Editing a minibinder against a bacterial HPr protein

The target is an HPr family phosphocarrier protein from Fibrobacter sp. Its sequence is: MITKKFVVQEEYGIHARPAAKIVEKCQQFNSKIKICNGCSEADGCSILQLLLLAANKGEQIEVSADGSDEEKAIAELSELFENGSGI

The site spans two helical stretches and their neighbouring loops, and the binder is a 70-residue minibinder that starts as: SDDELRALLEEAKANYGPEVSRILTKWAFKYLEDEEAITIETLRKIIEETDDPVEKMAAKIFLEILKAEN

Predicted structure:
Amino acid sequence: MITKKFVVQEEYGIHARPAAKIVEKCQQFNSKIKICNGCSEADGCSILQLLLLAANKGEQIEVSADGSDEEKAIAELSELFENGSGI
Amino acid sequence: SDDELRALLEEAKANYGPEVSRILTKWAFKYLEDEEAITIETLRKIIEETDDPVEKMAAKIFLEILKAEN
């Protein structure tokens, strides 16, 4: 299991477009992906849970991947959060 | 509007969780590809005409999301 921390960069947080990008990426992997904001946790493949997370701009989130491709999953999710793909 | 969205999300989780999530994911992917594929007008029409409570809930949620972005 690999865990990495990110800061939400999107002005409105993880709303429809950022949440959809996260789900689209997470569906490419076999690993179980979870996203936590300290108070709540979301399955990375569930857009409903991601929206309920209510992660706002400037808040820290913790992303974990646990599975056969966990290293690739964290690397690609890192790119999504850090390179401004709408997150 | 954030209060309305949260209330809808909680209701969806309690009543239709996986089913609403599937429909929302499908529409969100279409929206990423083409923002005109999912509009406030098309969502309002679905809310008025659908007889599927899961589709209605998903449409209400997506409508509130789009209203917050505009």

On the target, one side of the site mixes small Ala16 and Ala20 with polar His15 and charged Arg17, Lys21 and Glu24. The other is a hydrophobic patch of Ile47, Leu48, Leu51 and Leu52, with Ser46 at its edge.

The starting binder covers that patch with Leu9, Glu10, Ala12 and Lys13, while its Phe29 and Leu32 lie against the other stretch and its Ile65 reaches both. Binder Ser21, Glu35 and Glu69 make polar contacts with target Ser46, Arg17 and His15, respectively.

All structures here are predicted, and every verdict on binding is computed from them rather than measured. Each mutant is made from, and compared with, the best design so far, called the incumbent.

What does E10V/L32W do to the starting design?

Result: It is expected to make little difference, and is not kept. Binder Val10 only grazes target Leu52, where glutamate rested against it. Binder Trp32 keeps the leucine's contact with target Arg17 but gives up Ala20 and Lys21, and binder Ile65 leaves target Leu51. These losses do not explain the even outcome.

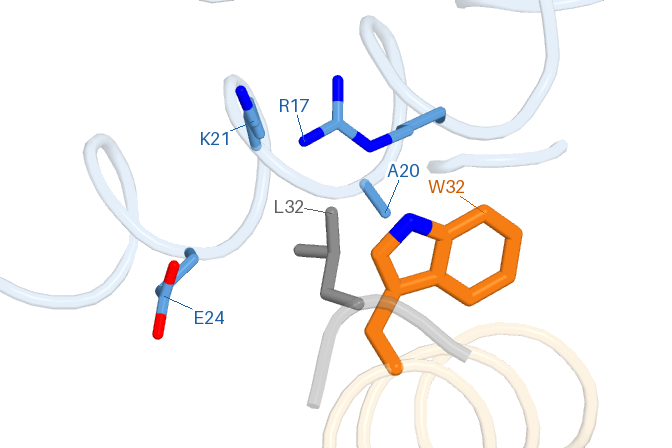
L32W beside target Arg17, Ala20, Lys21 and Glu24, with the old side chain in gray, the new one in orange and target residues in blue. Throughout, dashed lines are the polar contacts of just the one model drawn; the text counts only contacts that most of the models share.

How does A12H/S21T fare?

Result: This mutant is expected to hurt badly. In the incumbent, binder Ala12 sits against target Leu48 and binder Ser21 hydrogen bonds to target Ser46. The mutant cannot be placed reliably, so its contacts are unknown. Histidine may crowd the alanine's space, or threonine's extra methyl may disturb the hydrogen bond.

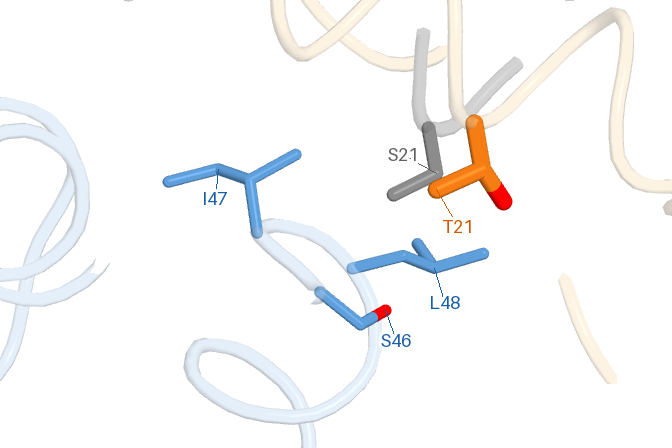
S21T with target Ser46, Ile47 and Leu48.

What about S21Q/L24Y, both in the binder's first helix?

Result: The pair is expected to hurt. Binder Gln21 keeps the hydrogen bond to target Ser46 and adds packing against Ser46 and Leu48. Binder Tyr24 presses on target Ile47 and Leu51, whereas leucine only brushed Ile47 and Leu48. The added contacts do not account for the decline, though fitting larger side chains here may carry a cost.

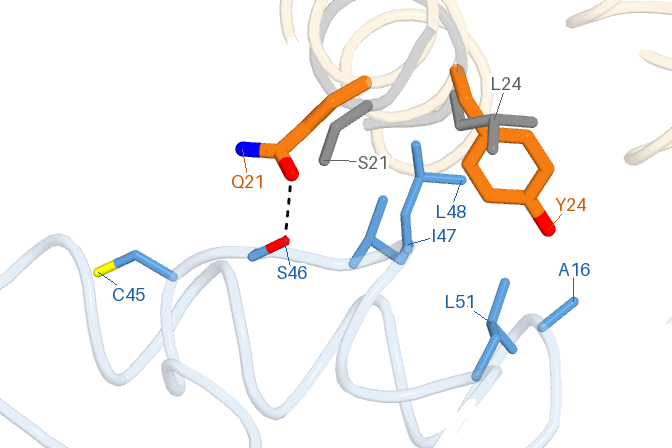
S21Q/L24Y near target Ser46, Ile47, Leu48 and Leu51.

What happens with L9M/E69R?

Result: These edits are expected to hurt. Binder Met9 reaches the same target leucines as before, Leu48, Leu51 and Leu52. In the binder's third helix, Arg69 loses the glutamate's hydrogen bond to target His15, and binder Ile65 parts from target Leu51. Reversing the charge at position 69 is a plausible cause, although it is not tested alone.

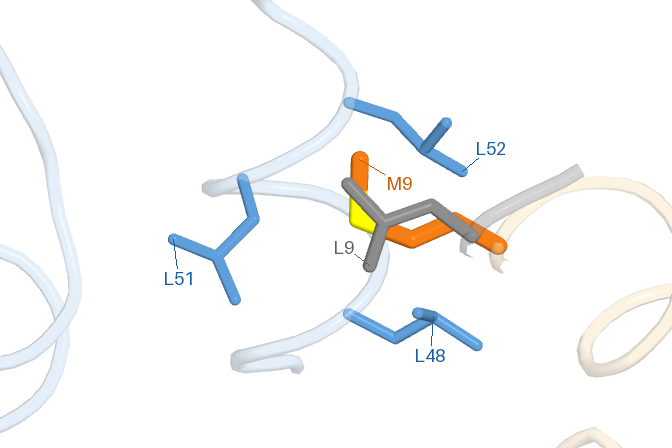
L9M against target Leu48, Leu51 and Leu52.

How does the design respond to S21V/L24I?

Result: The change is expected to hurt, and it yields no trustworthy arrangement of the complex. Valine lacks the hydroxyl that binder Ser21 offers target Ser46, and isoleucine reshapes a side chain lying close to target Ile47 and Leu48. Both newcomers also branch next to the backbone, which may suit the helix less well.

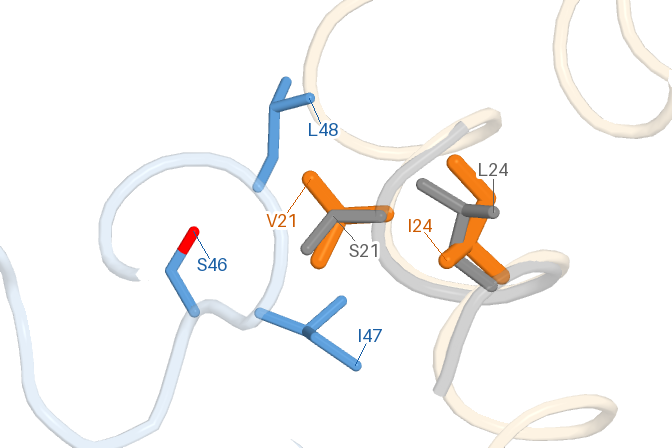
S21V/L24I alongside target Ser46, Ile47 and Leu48.

What comes of E4I/S21N?

Result: This mutant is expected to help, and it becomes the incumbent. Binder Asn21 retains the hydrogen bond to target Ser46, nestles against Ser46 and Leu48, and adds hydrogen bonds to the backbone of Ile47 and Leu48. Backbone NH groups at the start of a helix often lack partners, and asparagine's short amide appears well placed to supply one. Binder position 4 has no consistent target contact before or after, so Asn21 is the likelier contributor, though the pair does not prove it.

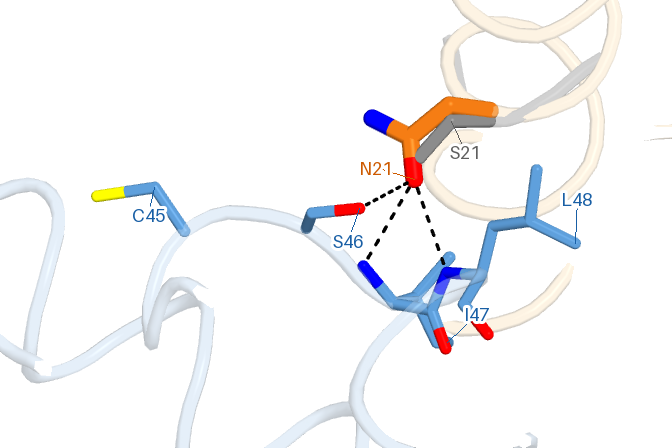
S21N with target Cys45, Ser46, Ile47 and Leu48.

What does A28G/E33R do on this new background?

Result: It is expected to help, and both edits are carried forward. Binder Gly28, like the alanine, only skims target Ala20 and Ile47. Binder Arg33 forms a salt bridge with target Glu24, where the like-charged glutamate had no lasting contact. Target Arg17 meanwhile trades its salt bridge from binder Glu35 to Asp34 and loses touch with binder Leu32. Better charge matching is a reasonable reading, but the glycine may also matter.

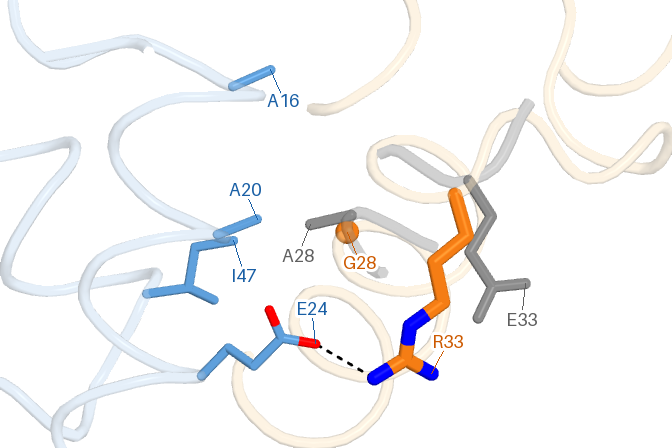
A28G/E33R near target Ala16, Ala20, Glu24 and Ile47.

How do the aromatic side chains of L9F/I65Y fare?

Result: They are expected to hurt severely. Binder Phe9 adds target Leu48 to the leucine's contacts with Leu51 and Leu52. Binder Tyr65 keeps target His15, Ala16 and Leu51 and gains a hydrogen bond to the Leu51 backbone. However, binder Glu10 and Lys13 both come away from target Leu52, suggesting that the rings make room for themselves at the expense of other residues.

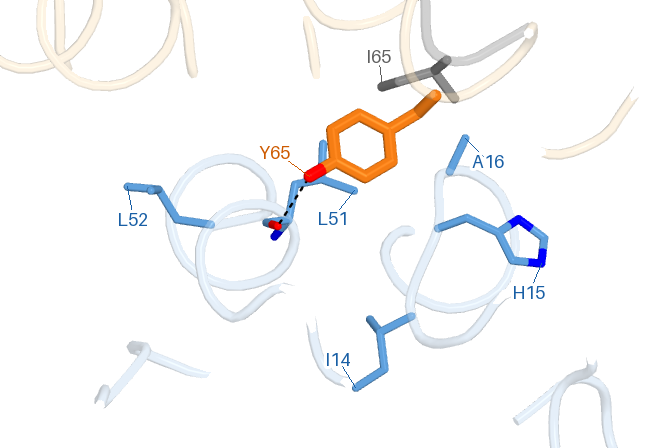
I65Y among target His15, Ala16, Leu51 and Leu52.

What about the smaller side chains of L9A/Y31L?

Result: This combination is expected to hurt. Binder Ala9 touches target Leu48 and Leu52 but no longer reaches Leu51. Binder Leu31 keeps the tyrosine's packing and backbone hydrogen bond with target Arg17, while losing Ala16. Binder Glu10 and Lys13 again leave target Leu52, which binder Leu5 now meets, so shortening position 9 may shift the helix across the patch.

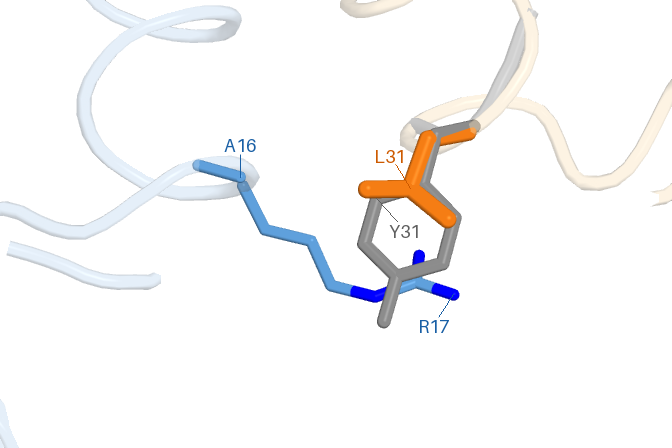
Y31L next to target Ala16 and Arg17.

What is the effect of G17P/L24E?

Result: The mutant is expected to hurt greatly, and its position on the target is uncertain. In the incumbent, binder Gly17 lies just within reach of target Leu48, and binder Leu24 of target Ile47 and Leu48. Proline could distort the backbone, while glutamate would bring a charge to a greasy surface. Either might be enough.

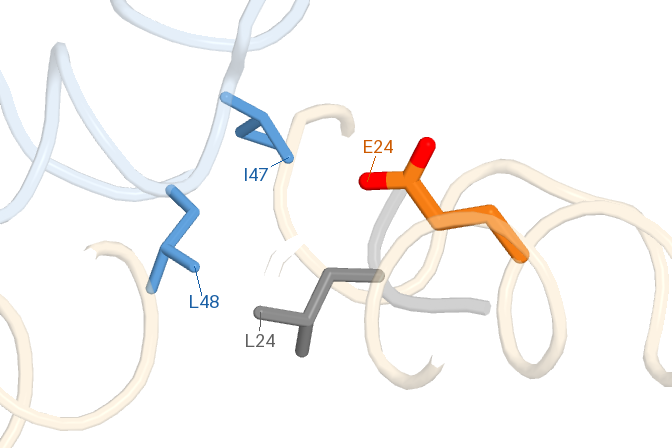
L24E, overlaid on the earlier design's pose, with target Ile47 and Leu48.

How does K13P/E69M compare with the incumbent?

Result: It is expected to hurt a great deal, with no dependable model of the complex. The edits replace binder Lys13, which leans on target Leu52, and binder Glu69, which here contacts target His15 and hydrogen bonds to the Ala16 backbone. Proline tends to break helices and methionine is a poor hydrogen bond acceptor, so both are suspects.

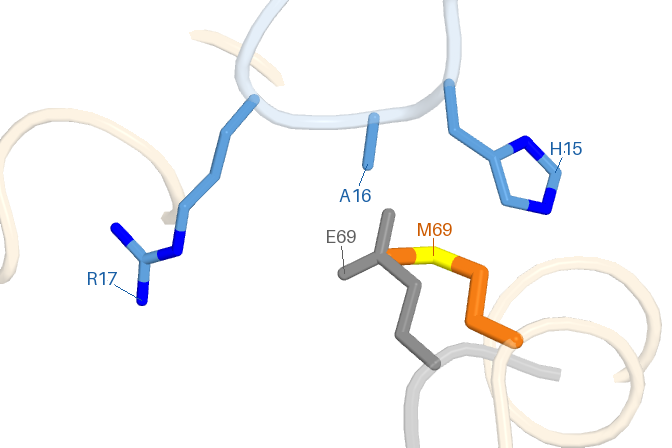
E69M, superimposed on the earlier design's pose, with target His15, Ala16 and Arg17.

What does K13R/E69I do at the same positions?

Result: This pair is also expected to hurt heavily, and again the binder cannot be placed with confidence. Arginine is a mild substitute for the lysine beside target Leu52, whereas isoleucine cannot reproduce the glutamate's hydrogen bond to target Ala16. Losing the carboxylate of binder Glu69 is the common thread with the previous mutant, and a likely factor.

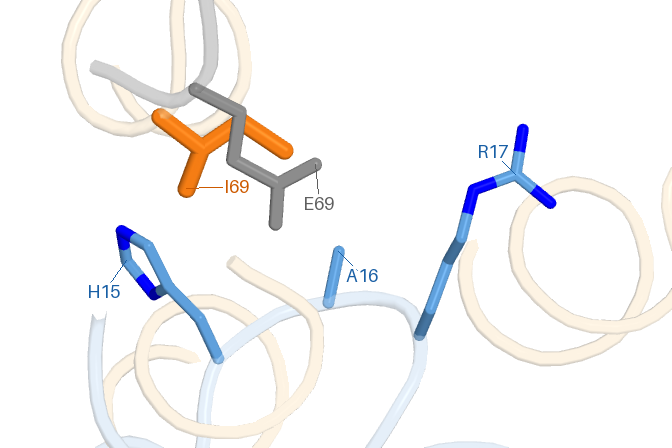
E69I, set onto the earlier design's pose, with target His15, Ala16 and Arg17.

What happens with Y31L/F62M?

Result: The edits are expected to help, making this mutant the incumbent. Binder Leu31 stays against target Arg17, without the tyrosine's backbone hydrogen bond or its contact with Ala16. Binder Met62 lightly meets target Ala16, where phenylalanine had no regular contact. Binder Ala12 and Leu32 regain target Leu48 and Arg17, respectively, so shedding the rings may let the binder settle better. Since Y31L appears in both mutants, the earlier decline with L9A/Y31L may owe more to Ala9.

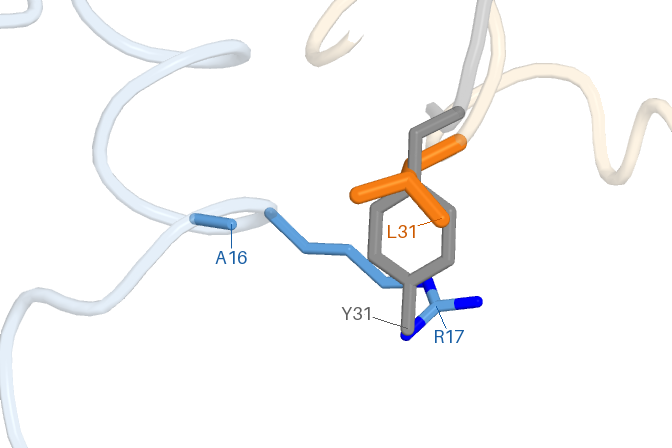
Y31L facing target Ala16 and Arg17.

How does T42G/M57L, in the binder's second and third helices, turn out?

Result: It is expected to be about neutral, and the incumbent stays. Neither binder position holds a contact with the target before or after, which fits the lack of change.

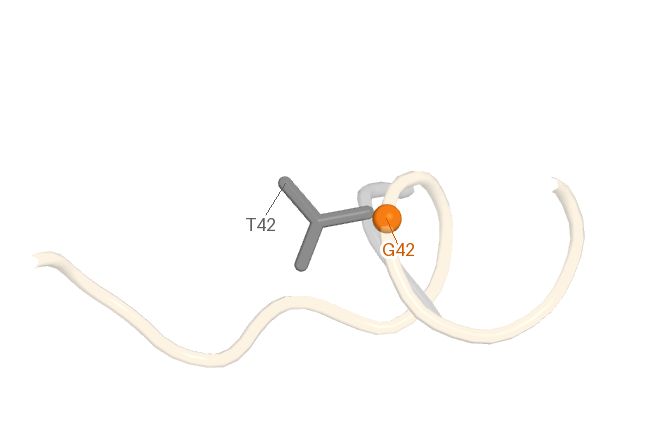
T42G, with no target residue near enough to draw.

And what of T42G/L43M?

Result: No real change is expected, so these edits are left behind too. Both lie in the binder's second helix, and neither the old nor the new residues engage the target consistently. The predictions seem tolerant here, even of glycine.

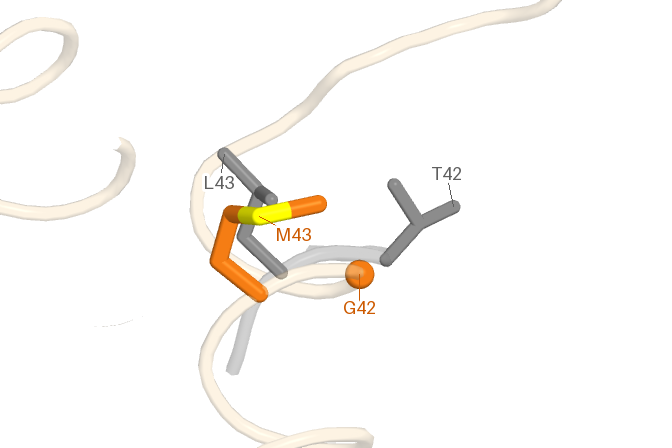
T42G/L43M, with no target residue within drawing range.

What does L31W/R33N do?

Result: It is expected to hurt sharply. Binder Trp31 touches target Ala16 as well as Arg17, but binder Asn33 loses the arginine's salt bridge to target Glu24. Binder Phe29 also leaves target Ala20, and binder Ile65 leaves target Leu51. The missing charge pair and a bulky ring displacing nearby packing could both contribute.

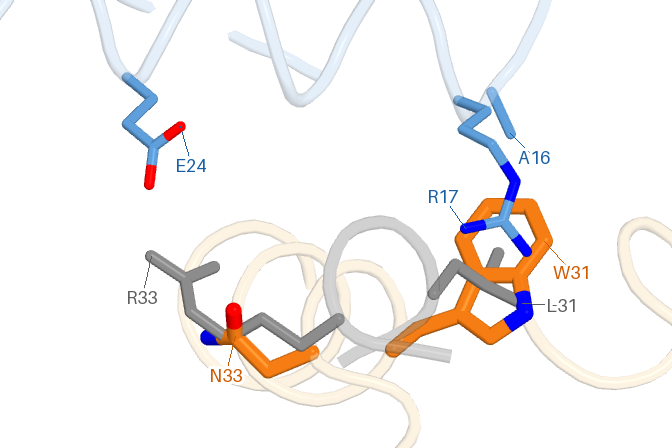
L31W/R33N with target Ala16, Arg17 and Glu24.

How does the design take L24F/E69P?

Result: This mutant is expected to hurt considerably. Binder Phe24 turns the leucine's glancing contacts with target Ile47 and Leu51 into fuller packing. In this incumbent, binder Glu69 rests against target Tyr12, hydrogen bonds to His15 and forms a salt bridge with Arg17. Proline keeps only a faint touch on Tyr12, and losing that polar network probably outweighs anything the ring adds.

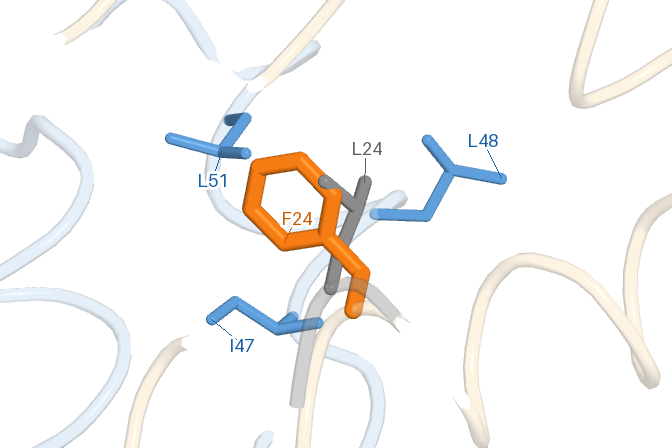
L24F beside target Ile47, Leu48 and Leu51.

What follows from L9I/K13M?

Result: The pair is expected to hurt. Binder Ile9 adds target Leu48 while keeping Leu51 and Leu52, and binder Met13 meets target Leu48 instead of Leu52. Binder Val20 and Leu24 also gather on Leu48 as binder Ala12 leaves it. With binder Glu10 off target Leu52 and the salt bridge from binder Arg33 to target Glu24 gone, the helix seems to sit less favorably.

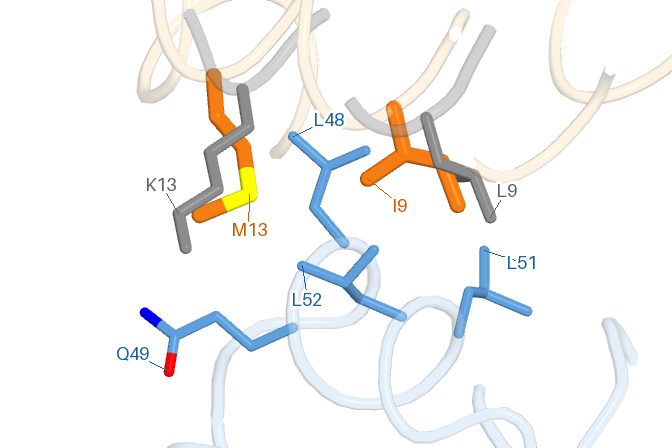
L9I/K13M near target Leu48, Gln49, Leu51 and Leu52.

What is the outcome of R6D/L24V?

Result: These edits are expected to hurt by a wide margin. Binder Arg6 hydrogen bonds to the backbone of target Leu52, which the shorter aspartate scarcely reaches. Binder Val24 sits more closely on target Ile47 and Leu48 than leucine did, and binder Glu69 gains a hydrogen bond to the target's Ala16 backbone. Yet binder Ala12, Lys13 and Leu31 lose target Leu48, Leu52 and Arg17, respectively. Either edit could have unseated the first helix.

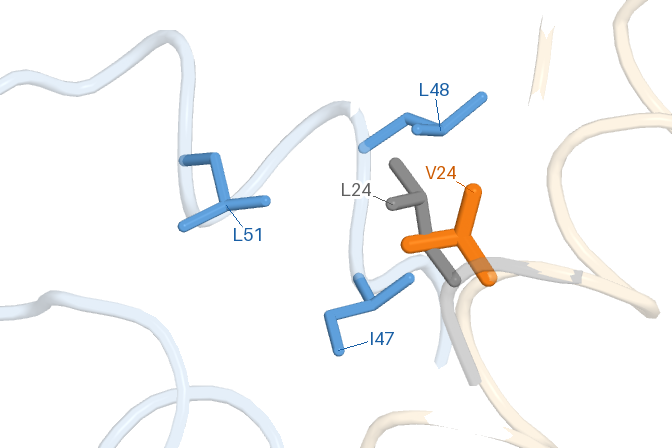
L24V against target Ile47, Leu48 and Leu51.

The best design overall carries E4I/S21N/A28G/Y31L/E33R/F62M. It is predicted to be a far better binder than the start, and its interface is modelled with confidence. Its sequence is: SDDILRALLEEAKANYGPEVNRILTKWGFKLLRDEEAITIETLRKIIEETDDPVEKMAAKIMLEILKAEN

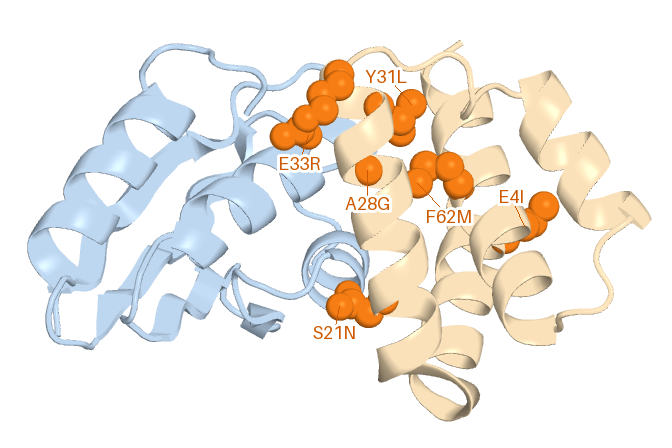
The whole final complex, with the target in pale blue, the binder in pale orange and side chains that differ from the start as orange spheres.

Because the edits come in pairs, preferences at single positions remain inferences. Over the target's hydrophobic patch, the predictions favor moderately sized aliphatic side chains at binder Leu9 and Ile65, a small Ala12, and the long stems of Glu10 and Lys13 against target Leu52. At the patch's edges they favor hydrogen bonds, from binder Asn21 to target Ser46 and the Ile47 and Leu48 backbone, and from binder Arg6 to the backbone of target Leu52.

Across the rest of the site, they favor hydrophobic packing flanked by matched charges. Binder Phe29 covers target Ala20, Val23 and Glu24, and binder Leu31 and Leu32 lie along target Arg17. A positive binder Arg33 pairs with target Glu24, while a negative binder Glu69 engages target His15 and Arg17.

On the binder, the predictions argue against giving up those charges, against threonine or valine at position 21, and against putting proline in the contact helices. Every mutant that replaces Leu9 or Leu24 fares worse, and no mutant that introduces an aromatic ring improves on its incumbent, even when the ring itself touches more of the target.